# Mutating a minibinder against molybdopterin synthase

The target is the catalytic subunit of molybdopterin synthase, an enzyme of molybdenum cofactor biosynthesis, here from a Eurotiales fungus. The binding site centres on an exposed strand, with loops and helices around it.

Target sequence: MATQPPQDQTSTTPSLPPHLDPTTYPRTLTSATHKIHLELTYSTLNPTLALEHTSSPAAGANVLFLGTTRNTFEGRAVSQLSYTSYPPLALKSLMSIATRAAEKFDLKGVYIAHRLGVVPISEASIVVAVSAGHRGMAWKAGEEVLEEGE

Starting 66-residue binder: MYLELKKQPVIMKQTMYFEGSTLVIVTFATEKGVFIFEVDKNDEDDEILLEEPPVKYWLKIILKFQ

All structures here are predictions, and every effect on binding comes from computation rather than experiment.

The binder's first strand pairs with the target's through backbone hydrogen bonds, running from target Ala77 to Tyr86. Each candidate adds mutations to the incumbent, the best binder so far, and is compared with it.

## Q14Y and E19Y

Q: Binder Gln14 touches target Leu81 and hydrogen-bonds to Tyr83. Binder Glu19 pairs its backbone with target Ala77 and touches Ser79. With Q14Y and E19Y, how would the binder fare?

A: Likely far worse than the incumbent. No reliable complex is predicted. Two bulky rings may crowd the strand pairing, but their effects cannot be separated.

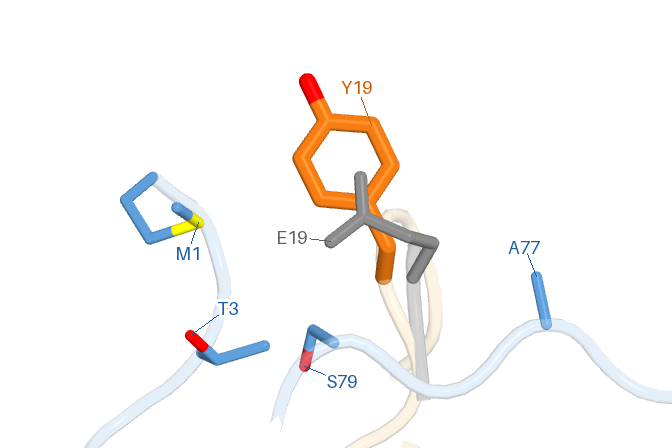
E19Y with target Met1, Thr3, Ala77 and Ser79; in close-ups, the old side chain is gray, the new one orange and the target's residues blue. Here and below, any dashes link polar atoms that lie close in one sampled model; a bond that most other predictions lack is treated as absent in the text.

## P9L and T15L

Q: Binder Pro9 rests against target Leu89, and binder Thr15 pairs with target Ser82. Is the P9L/T15L candidate predicted to bind worse?

A: Yes, far worse, and its placement is uncertain. Leucine lacks threonine's strand-favoring branch at the beta carbon, which could matter, as could losing the rigid proline.

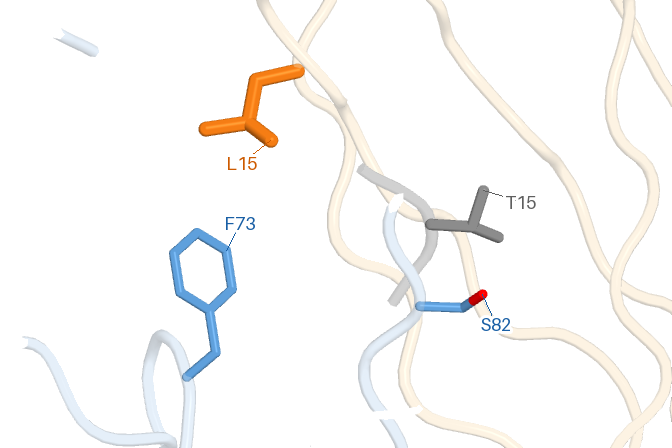
T15L laid onto the earlier design's pose, with target Phe73 and Ser82.

## M12D and I25V

Q: Binder Met12 lies against target Tyr83, Ser85 and His114, while binder Ile25 touches target Phe73. Do M12D and I25V affect binding?

A: They seem to: predicted binding weakens, with no dependable pose. A short, charged aspartate probably replaces methionine's packing poorly, and valine may fall short of the target's ring.

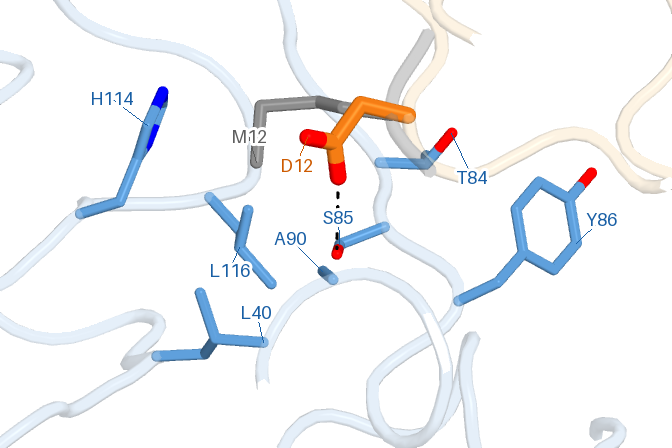
M12D with target Leu40, Thr84, Ser85, Tyr86, Ala90, His114 and Leu116.

## M16A and V55P

Q: Binder Met16 sits against target Phe73, Val78 and Leu81, and binder Val55 meets target His19. How would M16A with V55P compare?

A: Likely on par, so the incumbent stays. Ala16 only grazes target Gln80 and Leu81, and Pro55 makes no lasting contact. The contacts do not explain why losing this packing costs so little.

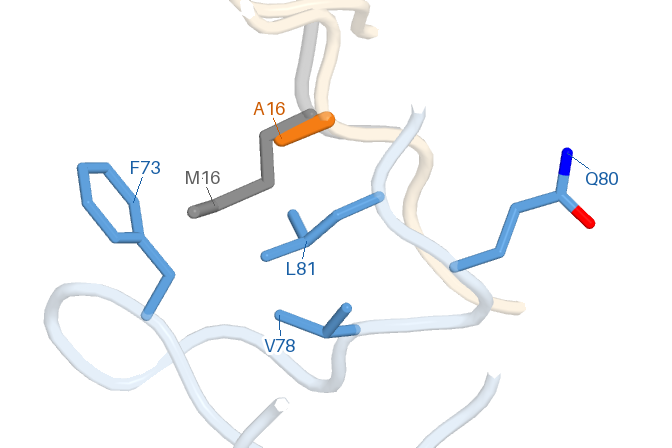
M16A with target Phe73, Val78, Gln80 and Leu81.

## E19P and E52L

Q: Binder Glu19 pairs with target Ala77. Binder Glu52 touches target Leu20 and hydrogen-bonds to Thr84. Should we expect E19P with E52L to bind worse?

A: Yes, worse, with no convincing docking. Proline has no backbone NH to donate and leucine's side chain cannot hydrogen-bond, so either mutation could remove a polar link.

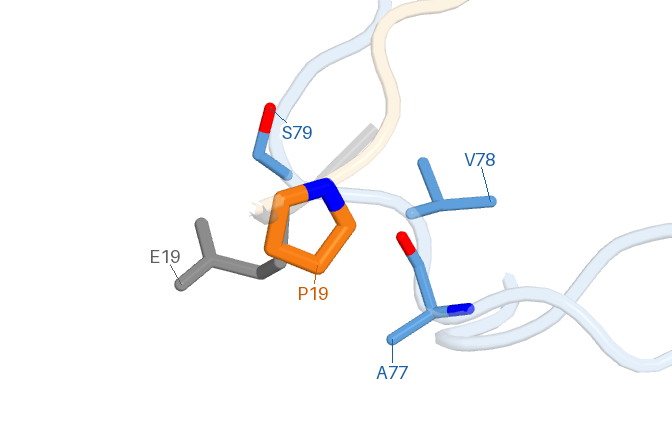
E19P laid onto the earlier design's pose, with target Ala77, Val78 and Ser79.

## I11L and E19I

Q: Binder Ile11 makes backbone hydrogen bonds to target Ser85 and Tyr86 and nestles against Leu89, Ala90 and Ser93. Binder Glu19 meets target Ala77 and Ser79. Do I11L and E19I change binding?

A: Apparently: predicted binding is much weaker, and the pose is unresolved. The mutations sit at opposite ends of the paired strand, and either might loosen it.

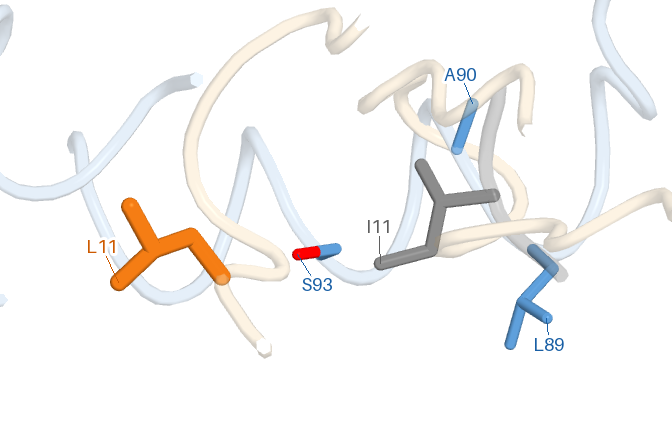
I11L laid onto the earlier design's pose, with target Leu89, Ala90 and Ser93.

## F18H and F65M

Q: Binder Phe18 lies against target Phe73, Arg76 and Val78, while binder Phe65 has no stable target contact. How would F18H with F65M fare?

A: Likely worse, with no trustworthy placement. Histidine is smaller and more polar, so it may suit this greasy patch less well. F65M could also contribute.

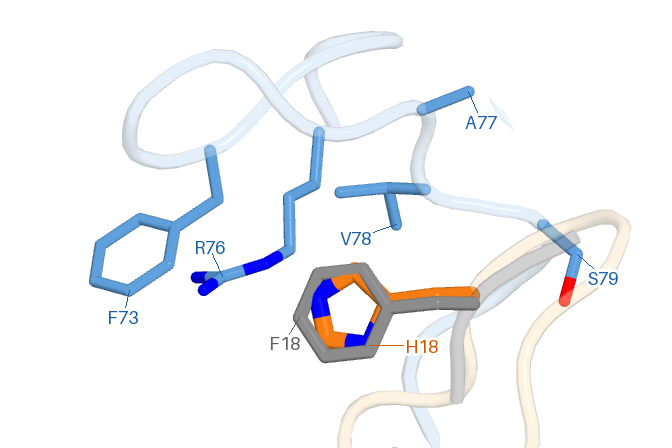
F18H with target Phe73, Arg76, Ala77, Val78 and Ser79.

## K13W and W58M

Q: Binder Lys13 pairs with target Thr84, and binder Trp58 brushes target His19. Is the K13W/W58M candidate predicted to bind worse?

A: Yes, worse, and no clear pose emerges. A bulky indole may fit poorly beside the polar threonine, or losing Trp58 may unsettle the binder's helix.

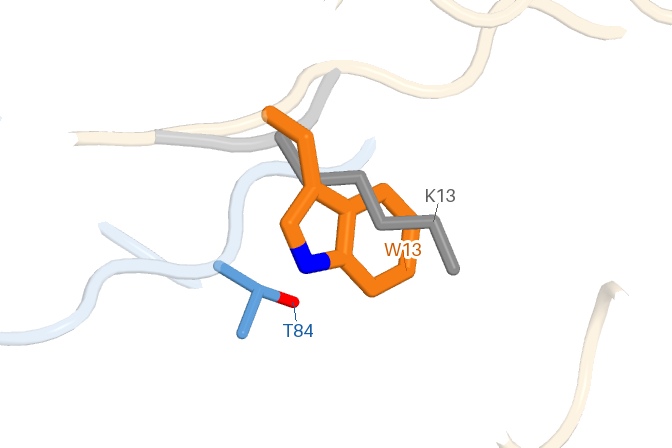
K13W with target Thr84.

## V10I and E31N

Q: Binder Val10 skims target Tyr86 and Leu89, while binder Glu31 has no persistent partner on the target. Do V10I and E31N affect binding?

A: They don't appear to in the prediction, so neither is kept. Ile10 grazes target Leu89 and Asn31 grazes target Ser93. Such marginal contacts presumably add little.

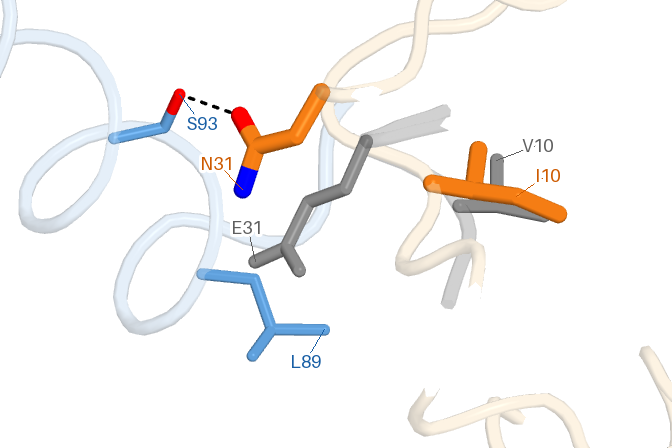
V10I and E31N with target Leu89 and Ser93.

## V10F and E19P

Q: Binder Val10 lightly meets target Tyr86 and Leu89, and binder Glu19 pairs with target Ala77. How would V10F with E19P compare?

A: Likely worse, without a credible pose. Both candidates carrying E19P lose ground, which casts suspicion on it, although the larger Phe10 may share the blame.

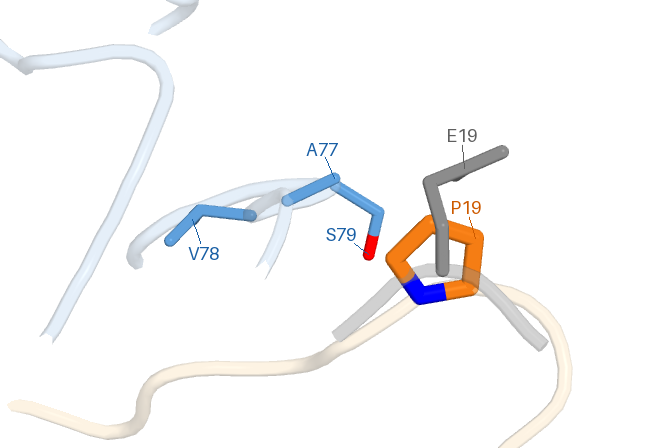
E19P with target Ala77, Val78 and Ser79.

## Q14L and E19L

Q: Binder Gln14 hydrogen-bonds to target Tyr83, and binder Glu19 rests by target Ala77 and Ser79. Is Q14L with E19L expected to bind worse?

A: Yes, far worse, with the placement again in doubt. Tyrosine, proline, isoleucine and leucine at position 19 all accompany losses, suggesting that this loop prefers a flexible polar residue. None is tested alone, however, and Q14L also removes a hydrogen-bonding amide.

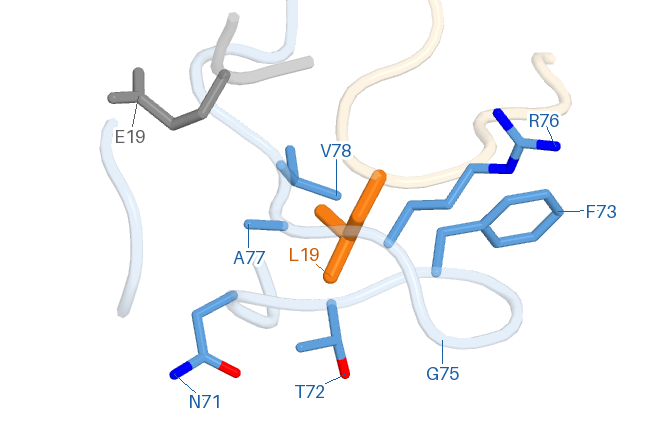
E19L laid onto the earlier design's pose, with target Asn71, Thr72, Phe73, Gly75, Arg76, Ala77 and Val78.

## K13R and T15I

Q: Binder Lys13 and Thr15 pair through their backbones with target Thr84 and Ser82, respectively. Do K13R and T15I affect binding?

A: They seem to: predicted binding improves, making this the incumbent. Both pairings survive, and Arg13 adds a hydrogen bond to target Thr84 as binder Glu52 loses its own. Binder Glu38 leaves the like-charged target Glu74 and forms a salt bridge with Arg76, which binder Leu23 stops touching.

Arginine offers hydrogen-bond donors on a long, flexible arm. Isoleucine, unlike the earlier leucine, keeps threonine's beta branch. Either could explain the gain.

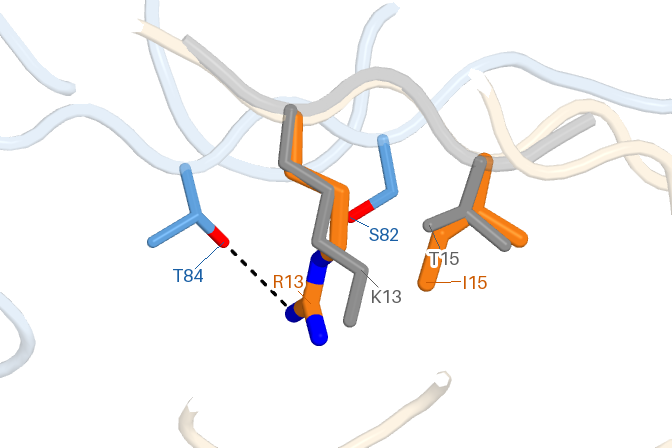
K13R and T15I with target Ser82 and Thr84.

## P9D and M12L

Q: Binder Pro9 touches target Leu89, and binder Met12 spans target Tyr83, Ser85 and His114. How would P9D with M12L fare?

A: Likely worse. Asp9 only brushes target Leu89, Leu12 loses target Ser85, and binder Glu38 loses its salt bridge. Leucine may lack methionine's reach, and a charge may be unwelcome beside the target's leucine.

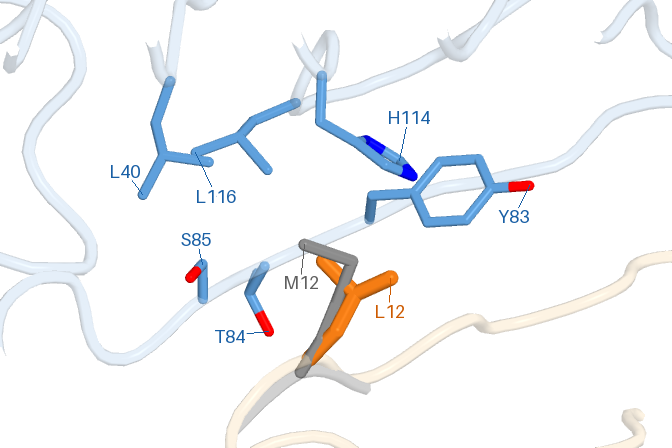
M12L with target Leu40, Tyr83, Thr84, Ser85, His114 and Leu116.

## P9N and L23M

Q: Binder Pro9 rests on target Leu89, while binder Leu23 now has no regular target contact. Is the P9N/L23M candidate predicted to bind worse?

A: No, far better, and it becomes the incumbent. Asn9 settles against target Tyr86, whose backbone now pairs with binder Val10 instead of Ile11. Binder Met12 also reaches target Leu116, and binder Glu31 meets target Leu89. Met23 only grazes target Arg76.

The changes cluster near position 9, hinting that a small, neutral, polar residue lets the loop refit in a way leucine and aspartate do not. Still, L23M cannot be ruled out.

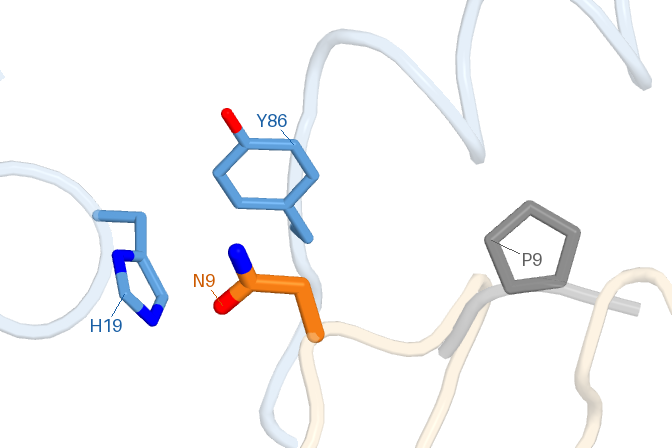
P9N with target His19 and Tyr86, the old binder laid onto the new pose.

## M16Q and N42D

Q: Binder Met16 contacts target Phe73, Val78 and Leu81, and binder Asn42 has no lasting target contact. Do M16Q and N42D affect binding?

A: It seems so: predicted binding weakens greatly. Gln16 keeps the same neighbours and Asp42 finds none, but the pose shifts. Binder Asn9 and Val10 release target Tyr86, and binder Met12 loses target Leu116. Since alanine was tolerated at 16 in the starting design, burying a polar amide may cost more than leaving a gap.

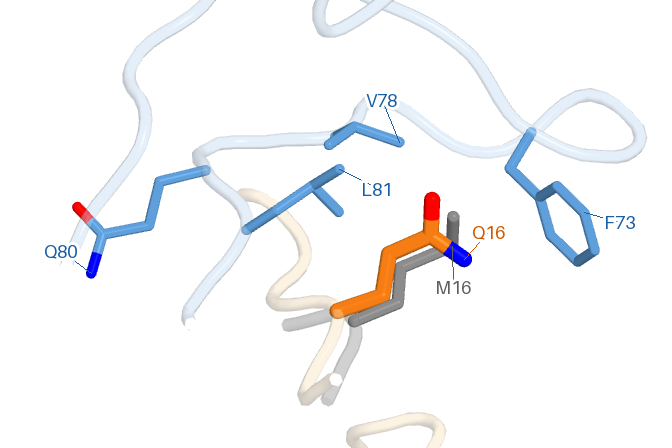
M16Q with target Phe73, Val78, Gln80 and Leu81.

## M16Q and F65Y

Q: Binder Met16 sits against target Phe73, Val78 and Leu81, and the incumbent's Phe65 also reaches target Phe73. How would M16Q with F65Y compare?

A: Likely far worse. Gln16 stays in the patch, Tyr65 loses target Phe73, and the pose shifts, undoing the same contacts with target Tyr86 and Leu116. Both mutations bring polar groups to a hydrophobic surface, a plausible cause.

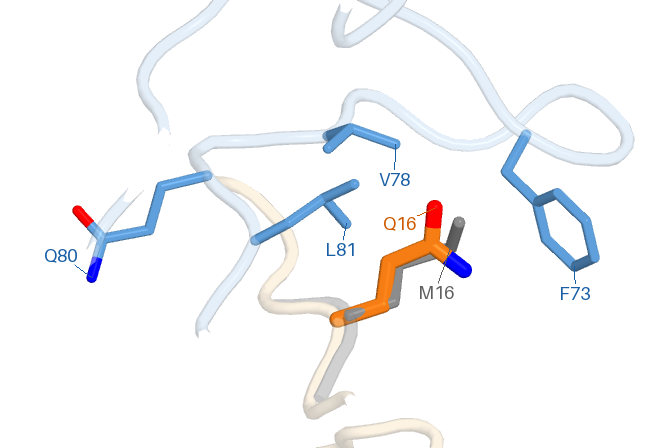
M16Q with target Phe73, Val78, Gln80 and Leu81.

## T27V and F65Y

Q: Binder Thr27 has no stable target contact, while binder Phe65 touches target Phe73. Should we expect T27V with F65Y to bind worse?

A: Yes, far worse. Neither new residue holds a target contact, and the shifted pose again returns target Tyr86 to pairing with binder Ile11. F65Y recurs in large losses, so its hydroxyl is suspect, though T27V might disturb the binder's fold.

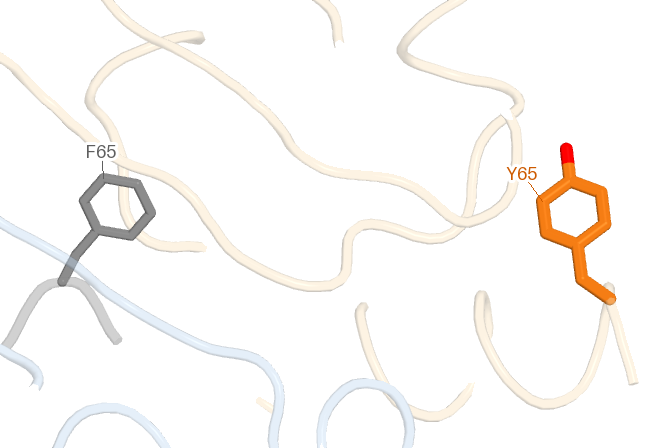
F65Y, with the old binder laid onto the new pose and no target residue close enough to draw.

## What this target wants

The overall best design carries P9N, K13R, T15I and L23M. Its interface is confidently modelled, and its predicted binding is far better than the starting design's.

Final sequence: MYLELKKQNVIMRQIMYFEGSTMVIVTFATEKGVFIFEVDKNDEDDEILLEEPPVKYWLKIILKFQ

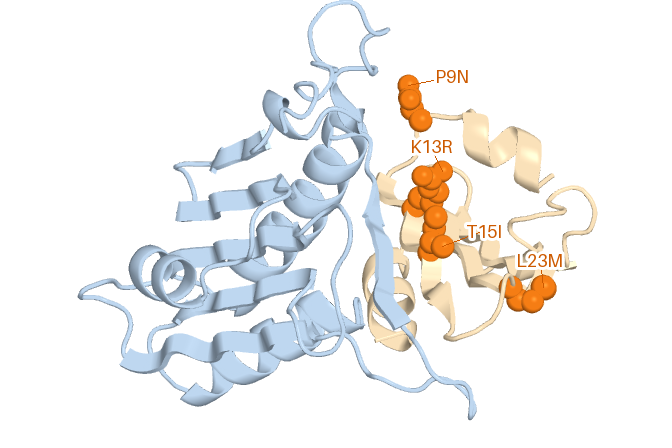
The final complex, with the target pale blue, the binder pale orange and side chains that differ from the start as orange spheres.

Because mutations come in pairs, individual preferences remain inferences. The predictions favor an intact backbone pairing, joining binder Val10, Arg13, Ile15, Tyr17 and Glu19 to the target between Tyr86 and Ala77. Along it, they favor asparagine at 9, arginine at 13 beside target Thr84, glutamine at 14 for target Tyr83, a beta-branched residue at 15 and glutamate at 19.

Nonpolar side chains suit the flanks: binder Ile11 against target Leu89 and Ala90, the long binder Met12 by target His114 and Leu116, and binder Met16, Phe18, Ile25 and Phe65 around target Phe73.

The final model also uses salt bridges from binder Glu38 to target Arg76 and binder Lys60 to target Glu147. The binder's Trp58, Leu59, Ile62 and Leu63 add packing from a helix, and its Gln66 hydrogen-bonds to target Tyr83 and Ser125.

The predictions argue against hydrophobic replacements or proline at binder position 19, shorter side chains at 12, bulky rings at 10, 13 and 14, and added polar groups facing target Phe73.